The target is a helix-turn-helix domain protein from Treponema. The site lies in its C-terminal helices and adjoining loops, where hydrophobic side chains sit among acidic and basic ones.

Target sequence: MAEVKENLFAGRVKKLMKENRFSQKELCEICGITEASFSRYMTQGSLPRTNVLANLANALHTTSDYLMGLETHYSYDQLEILLASSKDNLSLNQKKKLVDILMDEYKTAQSQ

Starting binder, a 72-residue minibinder with four helices: SEEEAEVEAEAAAYPNPLVAEAIRAIRSYGRQRGLGGYFSRREHRELARYFRRLARKIAASDPELREHLRRQ

In silico complex, binder last:
Amino acid sequence: MAEVKENLFAGRVKKLMKENRFSQKELCEICGITEASFSRYMTQGSLPRTNVLANLANALHTTSDYLMGLETHYSYDQLEILLASSKDNLSLNQKKKLVDILMDEYKTAQSQ
Amino acid sequence: SEEEAEVEAEAAAYPNPLVAEAIRAIRSYGRQRGLGGYFSRREHRELARYFRRLARKIAASDPELREHLRRQ
């Protein structure tokens, strides 16, 4: 039940395995991981490390961000483009709000 | 989720769709990157620098915004 937001990773991997016609054994061989490790990722709600995510994403013809449940429009380039296109059309108060939110997220990330 | 609902409520307070979209992007990006605890301290520092750099870019040409940022 939703310990890691309904384990979006497992659902997306299962869907992509069907689309690409991979068995678990085949996918694990391609990615260089054990079936035991794969089973743990699919059942226990922990995401794999970045290198394993990248291997899975490459084999499944997708992105690490998609497998993590992230939306692709959140890339650094897309956020900068969005903010640049908005800058001249925003009031001073709206710009202050965006600065406040960015600094709030800065402080949260820094405290990690 | 509760976090998504909080972000949507924050964004919905702003009728300008560009502001609302920016709020959603910033909040989701920061929080979803940390989901599951797989980010290292180094990766969290890189994210923090990115958010600070964006705040500085918004404030760069307006002295009142630069002062507002300085108080943070």
């Amino acid at each position: 039940m939703a310990e890691v937001k309904e384990n979006l990773f497992a659902g997306r991997v299962k869907k992509l395995m069907k689309e690409n016609r991979f068995s678990q054994k085949e996918l694990c061989e391609i990615c260089g991981i054990t079936e035991a490790s794969f089973s743990r990722y699919m059942t226990q709600g922990s995401l794999p490390r970045t290198n394993v995510l990248a291997n899975l994403a490459n084999a499944l013809h997708t992105t690490s961000d998609y497998l993590m449940g992230l939306e692709t429009h959140y890339s650094y380039d897309q956020l900068e483009i969005l903010l640049a296109s908005s800058k001249d059309n925003l009031s001073l108060n709206q710009k202050k709000k965006l600065v406040d939110i960015l600094m709030d997220e800065y402080k949260t990330a820094q405290s990690q | 989720s509760e976090e998504e609902a909080e972000v949507e409520a924050e964004a919905a307070a702003y009728p300008n769709p560009l502001v609302a979209e920016a709020i959603r992007a910033i909040r989701s990006y920061g929080r979803q990157r940390g989901l599951g605890g797989y980010f290292s301290r180094r990766e969290h520092r890189e994210l923090a620098r990115y958010f600070r750099r964006l705040a500085r870019k918004i404030a760069a040409s307006d002295p009142e915004l630069r002062e507002h940022l300085r108080r943070q």

Every structure here is computed, and each verdict on binding comes from assessing those predicted interfaces, with nothing measured. Replacements are always in the binder, and each design is compared with the best design so far, initially the starting one.

## Design 1

With Ala55Pro and Glu64Asp, predicted binding is much weaker. No reliable complex emerges. Ala55, in helix 3, rests against target Leu102 and Met103, and proline probably disrupts that helix. The shorter Asp64 may also struggle to keep the salt bridge from helix 4 to target Lys96.

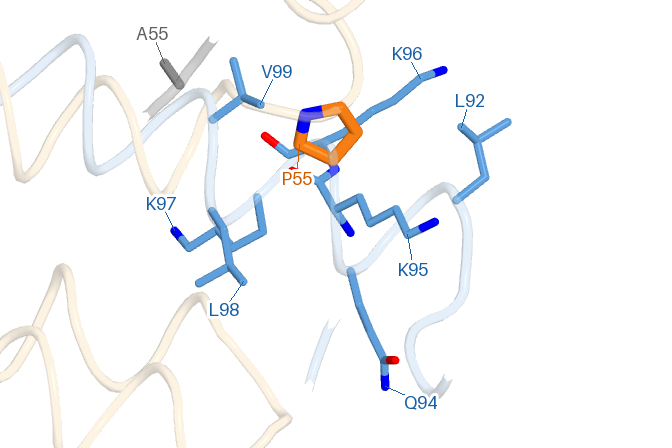
Ala55Pro overlaid on the earlier pose near target Lys95, Leu98 and Val99, with the old side chain gray, the new one orange and target residues blue. Only one of the repeated predictions is pictured each time, with dashes for its possible hydrogen bonds; a bond that most other predictions lack is treated as absent in the text.

## Design 2

Ile26Tyr and Ser28Phe, both in helix 2, are predicted to be strongly deleterious. The binder's placement becomes uncertain. Ile26 fits against target Ile101 and Leu102, where a large ring with a hydroxyl may find no room. Ser28 has no consistent partner to lose, although phenylalanine could add crowding.

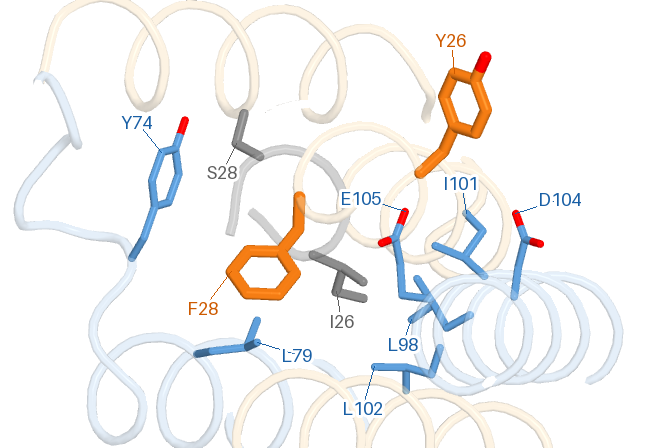
Ile26Tyr and Ser28Phe overlaid on the earlier pose, near target Tyr74, Ile101 and Leu102.

## Design 3

For His44Leu with His68Leu, the modelled interaction gets much weaker. No dependable pose is found. His44, in helix 3, touches target Gln112, while His68, in helix 4, lies against target Lys96 and Val99 and hydrogen-bonds to Asp100. Leucine cannot make that bond, which may explain part of the loss.

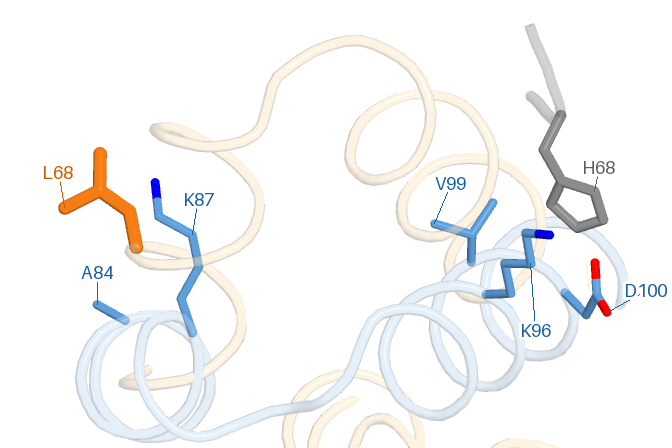
His68Leu overlaid on the earlier pose, near target Lys96, Val99 and Asp100.

## Design 4

Asp62Tyr and Gln72Glu have a large negative predicted effect. Loop residue 62 goes from grazing target Leu92 to packing against it and Lys95, with a hydrogen bond to the lysine. Terminal Glu72 gains a salt bridge to target Lys107 but gives up the glutamine's hydrogen bond to Asp100 and contact with Met103. That trade may be costly, though the contacts hardly explain so large a drop.

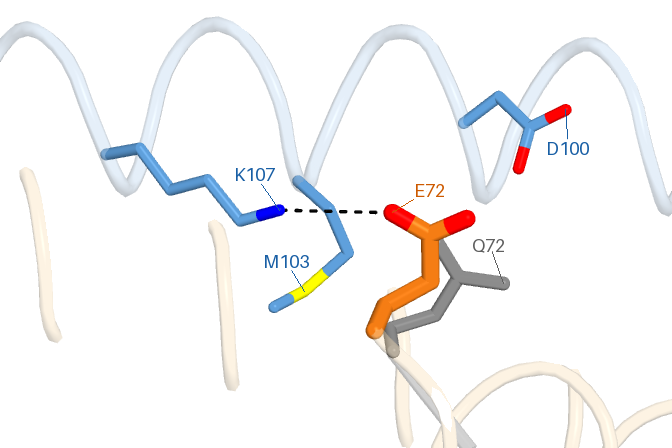
Gln72Glu with target Asp100, Met103 and Lys107.

## Design 5

Combining Arg27Asn with Leu69Met makes predicted binding far weaker. The model cannot settle on a complex. Arg27 reaches from helix 2 across target Ile101 and forms salt bridges with Asp104 and Glu105, which a short, neutral asparagine cannot do. Met69 keeps helix 4 hydrophobic where leucine meets target Val99 and Met103, so the lost charge is the likelier cause.

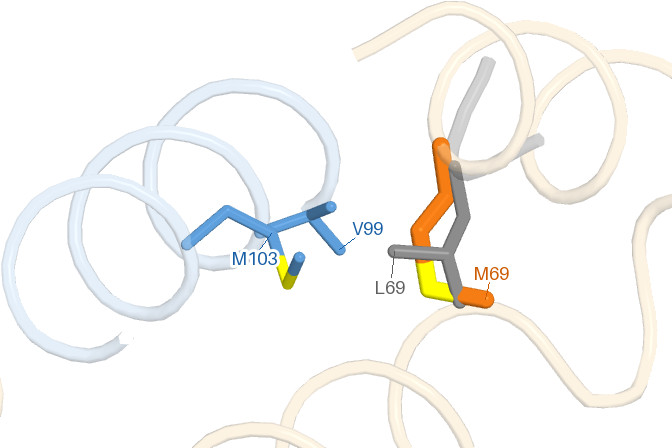
Leu69Met overlaid on the earlier pose, beside target Val99 and Met103.

## Design 6

The predicted effect of Gly30Gln and Arg41Glu is strongly negative. There is no trustworthy pose to inspect. Gly30 in helix 2 only brushes target Glu105, as Arg41 in helix 3 does Gln112. Crowding or the charge reversal could matter, but such faint contacts leave the result unexplained.

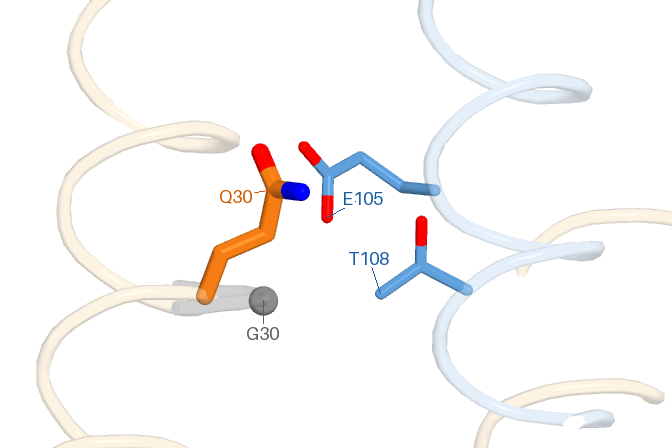
Gly30Gln overlaid on the earlier pose, near target Glu105 and Thr108.

## Design 7

Ile58Gln together with Leu69Gln is predicted to be highly deleterious. Docking becomes unreliable. Ile58, in helix 3, contacts target Lys95 and Val99, and Leu69 covers Val99 and Met103. Polar amides probably make poor partners for this hydrophobic patch.

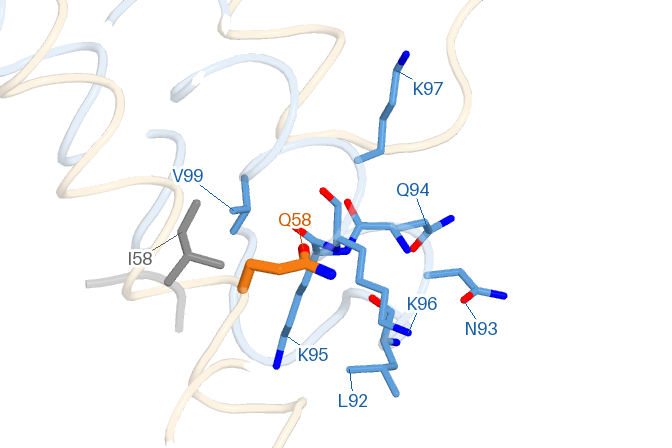
Ile58Gln overlaid on the earlier pose, near target Lys95 and Val99.

## Design 8

With Glu4Arg and Phe51Val, the modelled interaction gets far weaker. No convincing complex forms. Glu4, in helix 1, has no regular target contact, whereas the Phe51 ring in helix 3 spans target Leu102, Glu105 and Tyr106. Valine probably leaves much of that space empty.

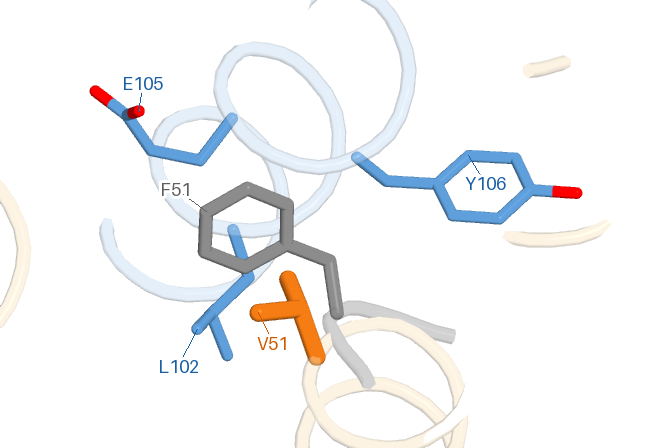
Phe51Val with target Leu102, Glu105 and Tyr106.

## Design 9

Predicted binding is much weaker with Ala48Val and Phe51Ala. The pose is again unresolved. Alanine removes even more bulk from position 51, consistent with a need for the ring. However, valine also adds branching to helix 3 where Ala48 meets target Tyr106, Ala109 and Gln110, so either replacement could contribute.

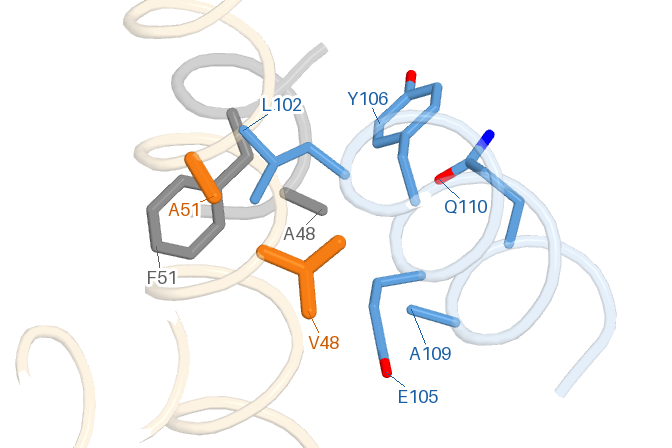
Ala48Val and Phe51Ala with target Leu102, Tyr106, Ala109 and Gln110.

## Design 10

Ile58Leu and Leu65Val make predicted binding stronger. Leu58 keeps target Val99 and exchanges Lys95 for Lys87 and Leu98, suggesting that its shape suits this hydrophobic surface. The smaller Val65, in helix 4, retains target Lys95 but releases Leu92 and Lys96.

Binder Asp62 now packs against target Leu92 and pairs with Lys95, while binder Glu10 loses its salt bridge to target Lys97. The replacements cannot be credited separately, and both carry forward in the best design so far.

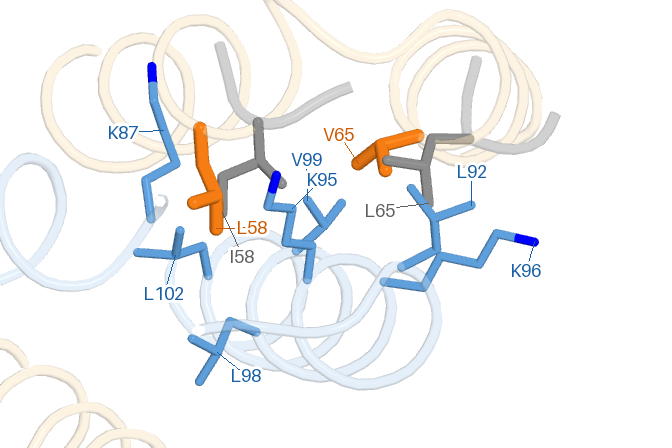
Ile58Leu and Leu65Val with target Lys87, Leu92, Lys95, Leu98 and Val99.

## Design 11

Tyr14Glu with His44Arg is predicted to be about neutral. Loop residue 14 swaps packing and a hydrogen bond with target Lys97 for a salt bridge. Arg44 keeps the contact with target Gln112 and adds a hydrogen bond to its backbone, while binder Asn16 loses one to target Gln94. These changes may cancel, and neither replacement is kept.

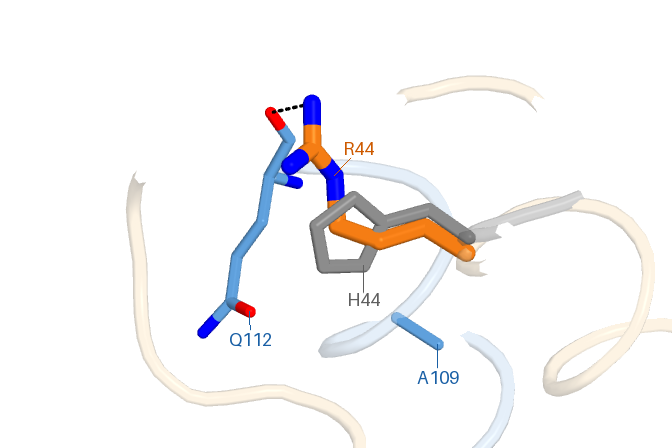
His44Arg near target Ala109 and Gln112, with the old binder overlaid on the new pose.

## Design 12

Glu10Val and Ala55Met make the modelled interaction much weaker. Position 10, in helix 1, loses only a marginal contact with target Ile101. Met55 adds target Tyr106 to alanine's partners, Leu102 and Met103, but the binder shifts, and its Leu47 and Ala48 lose target Ala109 and Gln110 respectively. The longer side chain may be wedging helix 3 away.

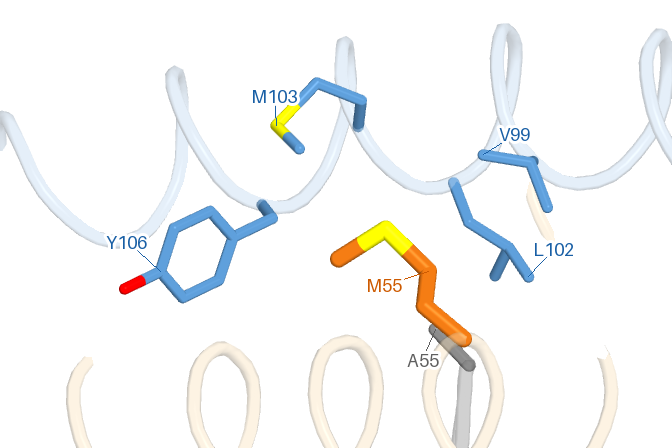
Ala55Met with target Val99, Leu102, Met103 and Tyr106.

## Design 13

Val19Lys plus Glu64Arg has a strongly negative predicted effect. The binder cannot be placed with confidence. Val19, in helix 2, sits against target Gln94, and Glu64 by now only skims Leu92 and Lys96. Both replacements bring positive charge toward a lysine-rich stretch of the target, so repulsion is plausible.

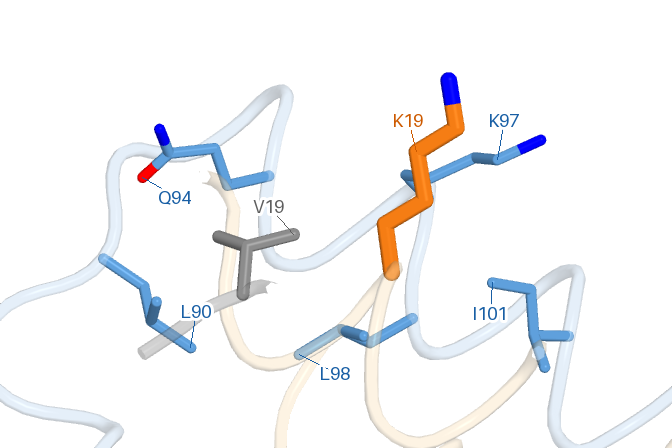
Val19Lys overlaid on the earlier pose, near target Gln94, Lys97 and Leu98.

## Design 14

With Arg27Gln and Glu64Arg, predicted binding is far weaker. Gln27 holds none of the arginine's contacts with target Ile101, Asp104 and Glu105. Arg64 leans on target Leu92, but the pose moves and binder Ala22 leaves target Leu98. As in design 5, losing the charge at 27 looks costly, though Glu64Arg may share the blame.

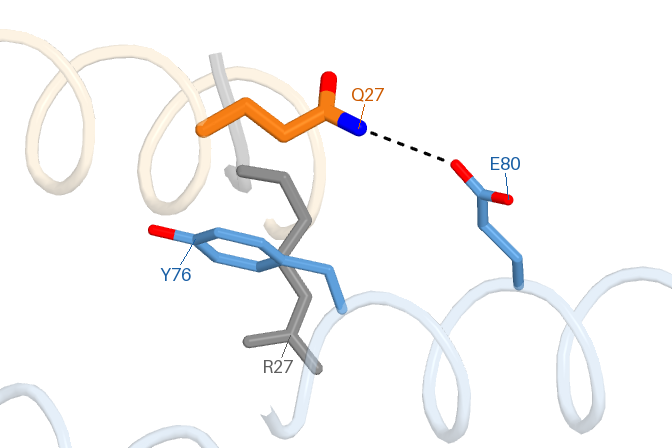
Arg27Gln with the old binder overlaid on the new pose and target Tyr76 and Glu80 drawn.

## Design 15

His44Pro and Ala48Val are predicted to be strongly deleterious. Pro44 keeps only a faint touch on target Gln112 and Ala109. Val48 retains alanine's partners, target Tyr106, Ala109 and Gln110, but binder Ala55 loses target Met103. These modest changes explain little, though proline and valine both favor helices poorly and may distort helix 3.

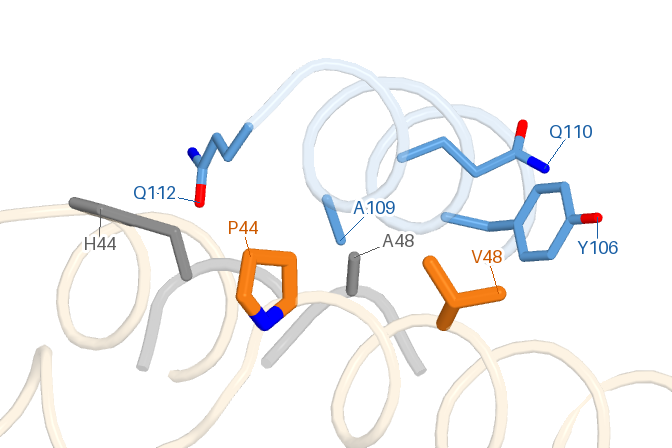
Ala48Val and His44Pro with target Tyr106, Ala109, Gln110 and Gln112.

## Design 16

With Tyr14Glu and Tyr50His, the modelled interaction gets much stronger. Glu14 trades tyrosine's hydrogen bond to target Lys97 for a salt bridge and still packs against it. His50, in helix 3, stays against target Tyr76 but gives up Leu79 and the hydrogen bond to the Tyr76 backbone.

The smaller ring may let the helices settle differently: binder Leu54 now reaches target Tyr76, Ser28 hydrogen-bonds to the target's Thr72 backbone, and the Lys57 backbone bonds to target Lys87. Binder Arg53 loses its salt bridge to target Glu80. Design 11 also carried Tyr14Glu without a net gain, which points toward His50, but neither is tested alone. Both join the best design so far.

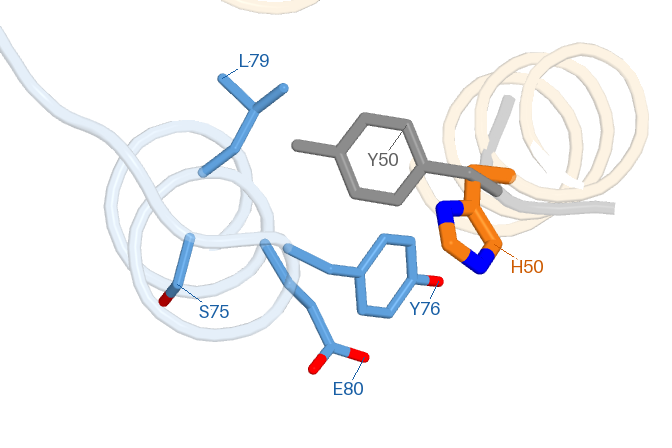
Tyr50His with target Ser75, Tyr76, Leu79 and Glu80.

## Design 17

Ser28Arg and Arg52Lys leave predicted binding essentially unchanged. Arg28 loses serine's bond to the target's Thr72 backbone and finds no lasting partner. Lys52, in helix 3, keeps target Tyr106 and adds Met103. The serine's bond appears dispensable or compensated, and neither replacement is retained.

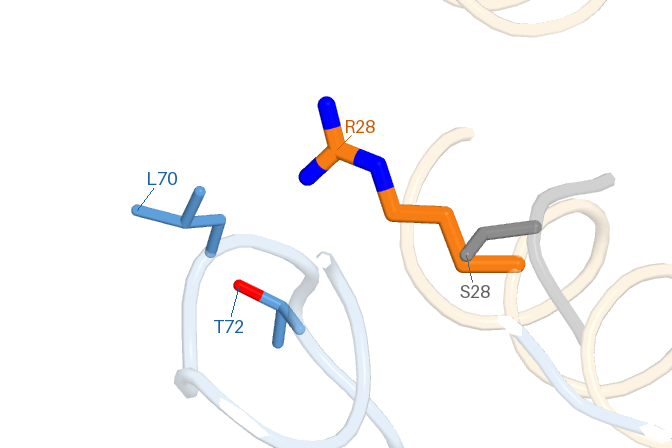
Ser28Arg near target Leu70 and Thr72.

## Design 18

The predicted effect of Val19Ile and Leu69Tyr is negative. Ile19 extends beyond target Gln94 to Lys97 and Leu98, while binder Glu14 loses its salt bridge to that lysine, perhaps through crowding. Tyr69 meets target Val99 and Met103 just as leucine does, so its extra bulk brings no new partner.

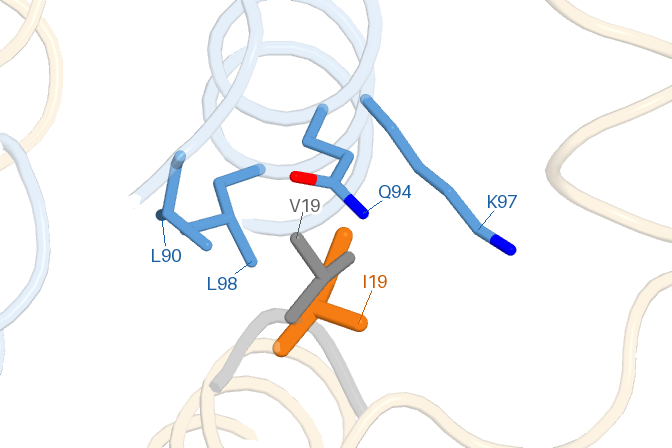
Val19Ile with target Leu90, Gln94, Lys97 and Leu98.

## Design 19

His50Met with His68Asp gives weaker predicted binding. Met50 preserves the contact with target Tyr76. Asp68 keeps target Lys96 but loses Val99 and the hydrogen bond to Asp100, placing its negative charge near that aspartate instead. This repulsion is the more evident explanation, though methionine may contribute.

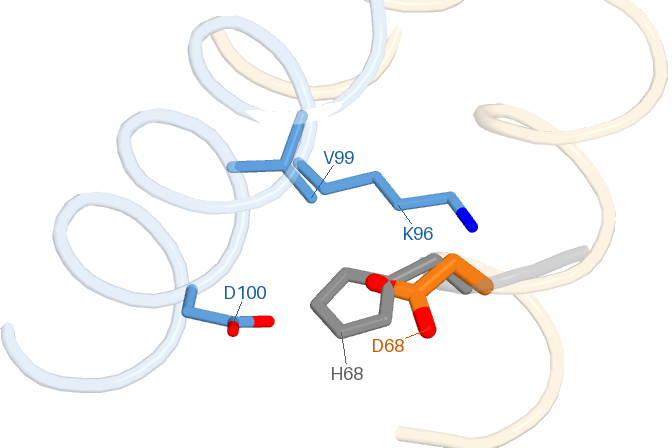
His68Asp with target Lys96, Val99 and Asp100.

## What the target wants

The best overall is design 16, carrying Tyr14Glu, Tyr50His, Ile58Leu and Leu65Val. Its modelled interface is confident, and predicted binding is much stronger than at the start.

Final sequence: SEEEAEVEAEAAAEPNPLVAEAIRAIRSYGRQRGLGGYFSRREHRELARHFRRLARKLAASDPEVREHLRRQ

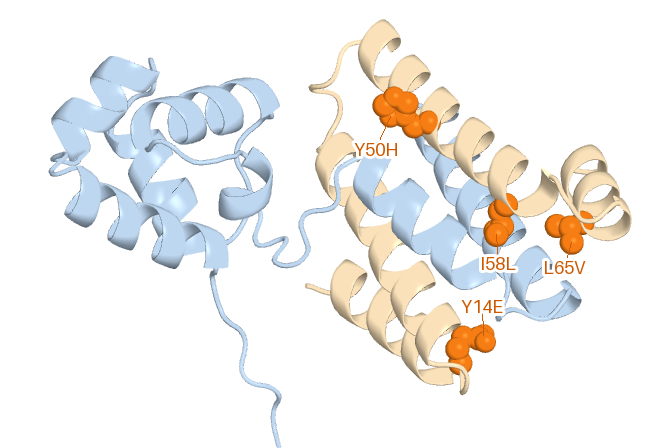
The final complex, with the target pale blue, the binder pale orange and side chains that differ from the start as orange spheres.

The predictions favor a closely fitted hydrophobic core. Binder Ile26, Phe51, Leu54, Leu58 and Leu69 cover target Leu79, Leu83, Leu98, Val99, Ile101, Leu102, Met103 and Tyr106. They favor keeping a large ring at 51, aliphatic side chains at 26, 58 and 69, and small ones at 48 and 55. The best combination also has compact valines at 19 and 65, and His50 against target Tyr76.

Around that core, they favor matched polar partners: binder Arg27 for target Asp104 and Glu105, Glu14 and Asp62 for target Lys97 and Lys95, and hydrogen-bond donors at 68 and 72 for target Asp100.

They disfavor proline in helix 3, extra bulk at tight positions, polar side chains over target Val99, acids near target Asp100 and added positive charge beside the target's lysine-rich stretch. Since all replacements come in pairs, these preferences at individual positions remain inferences.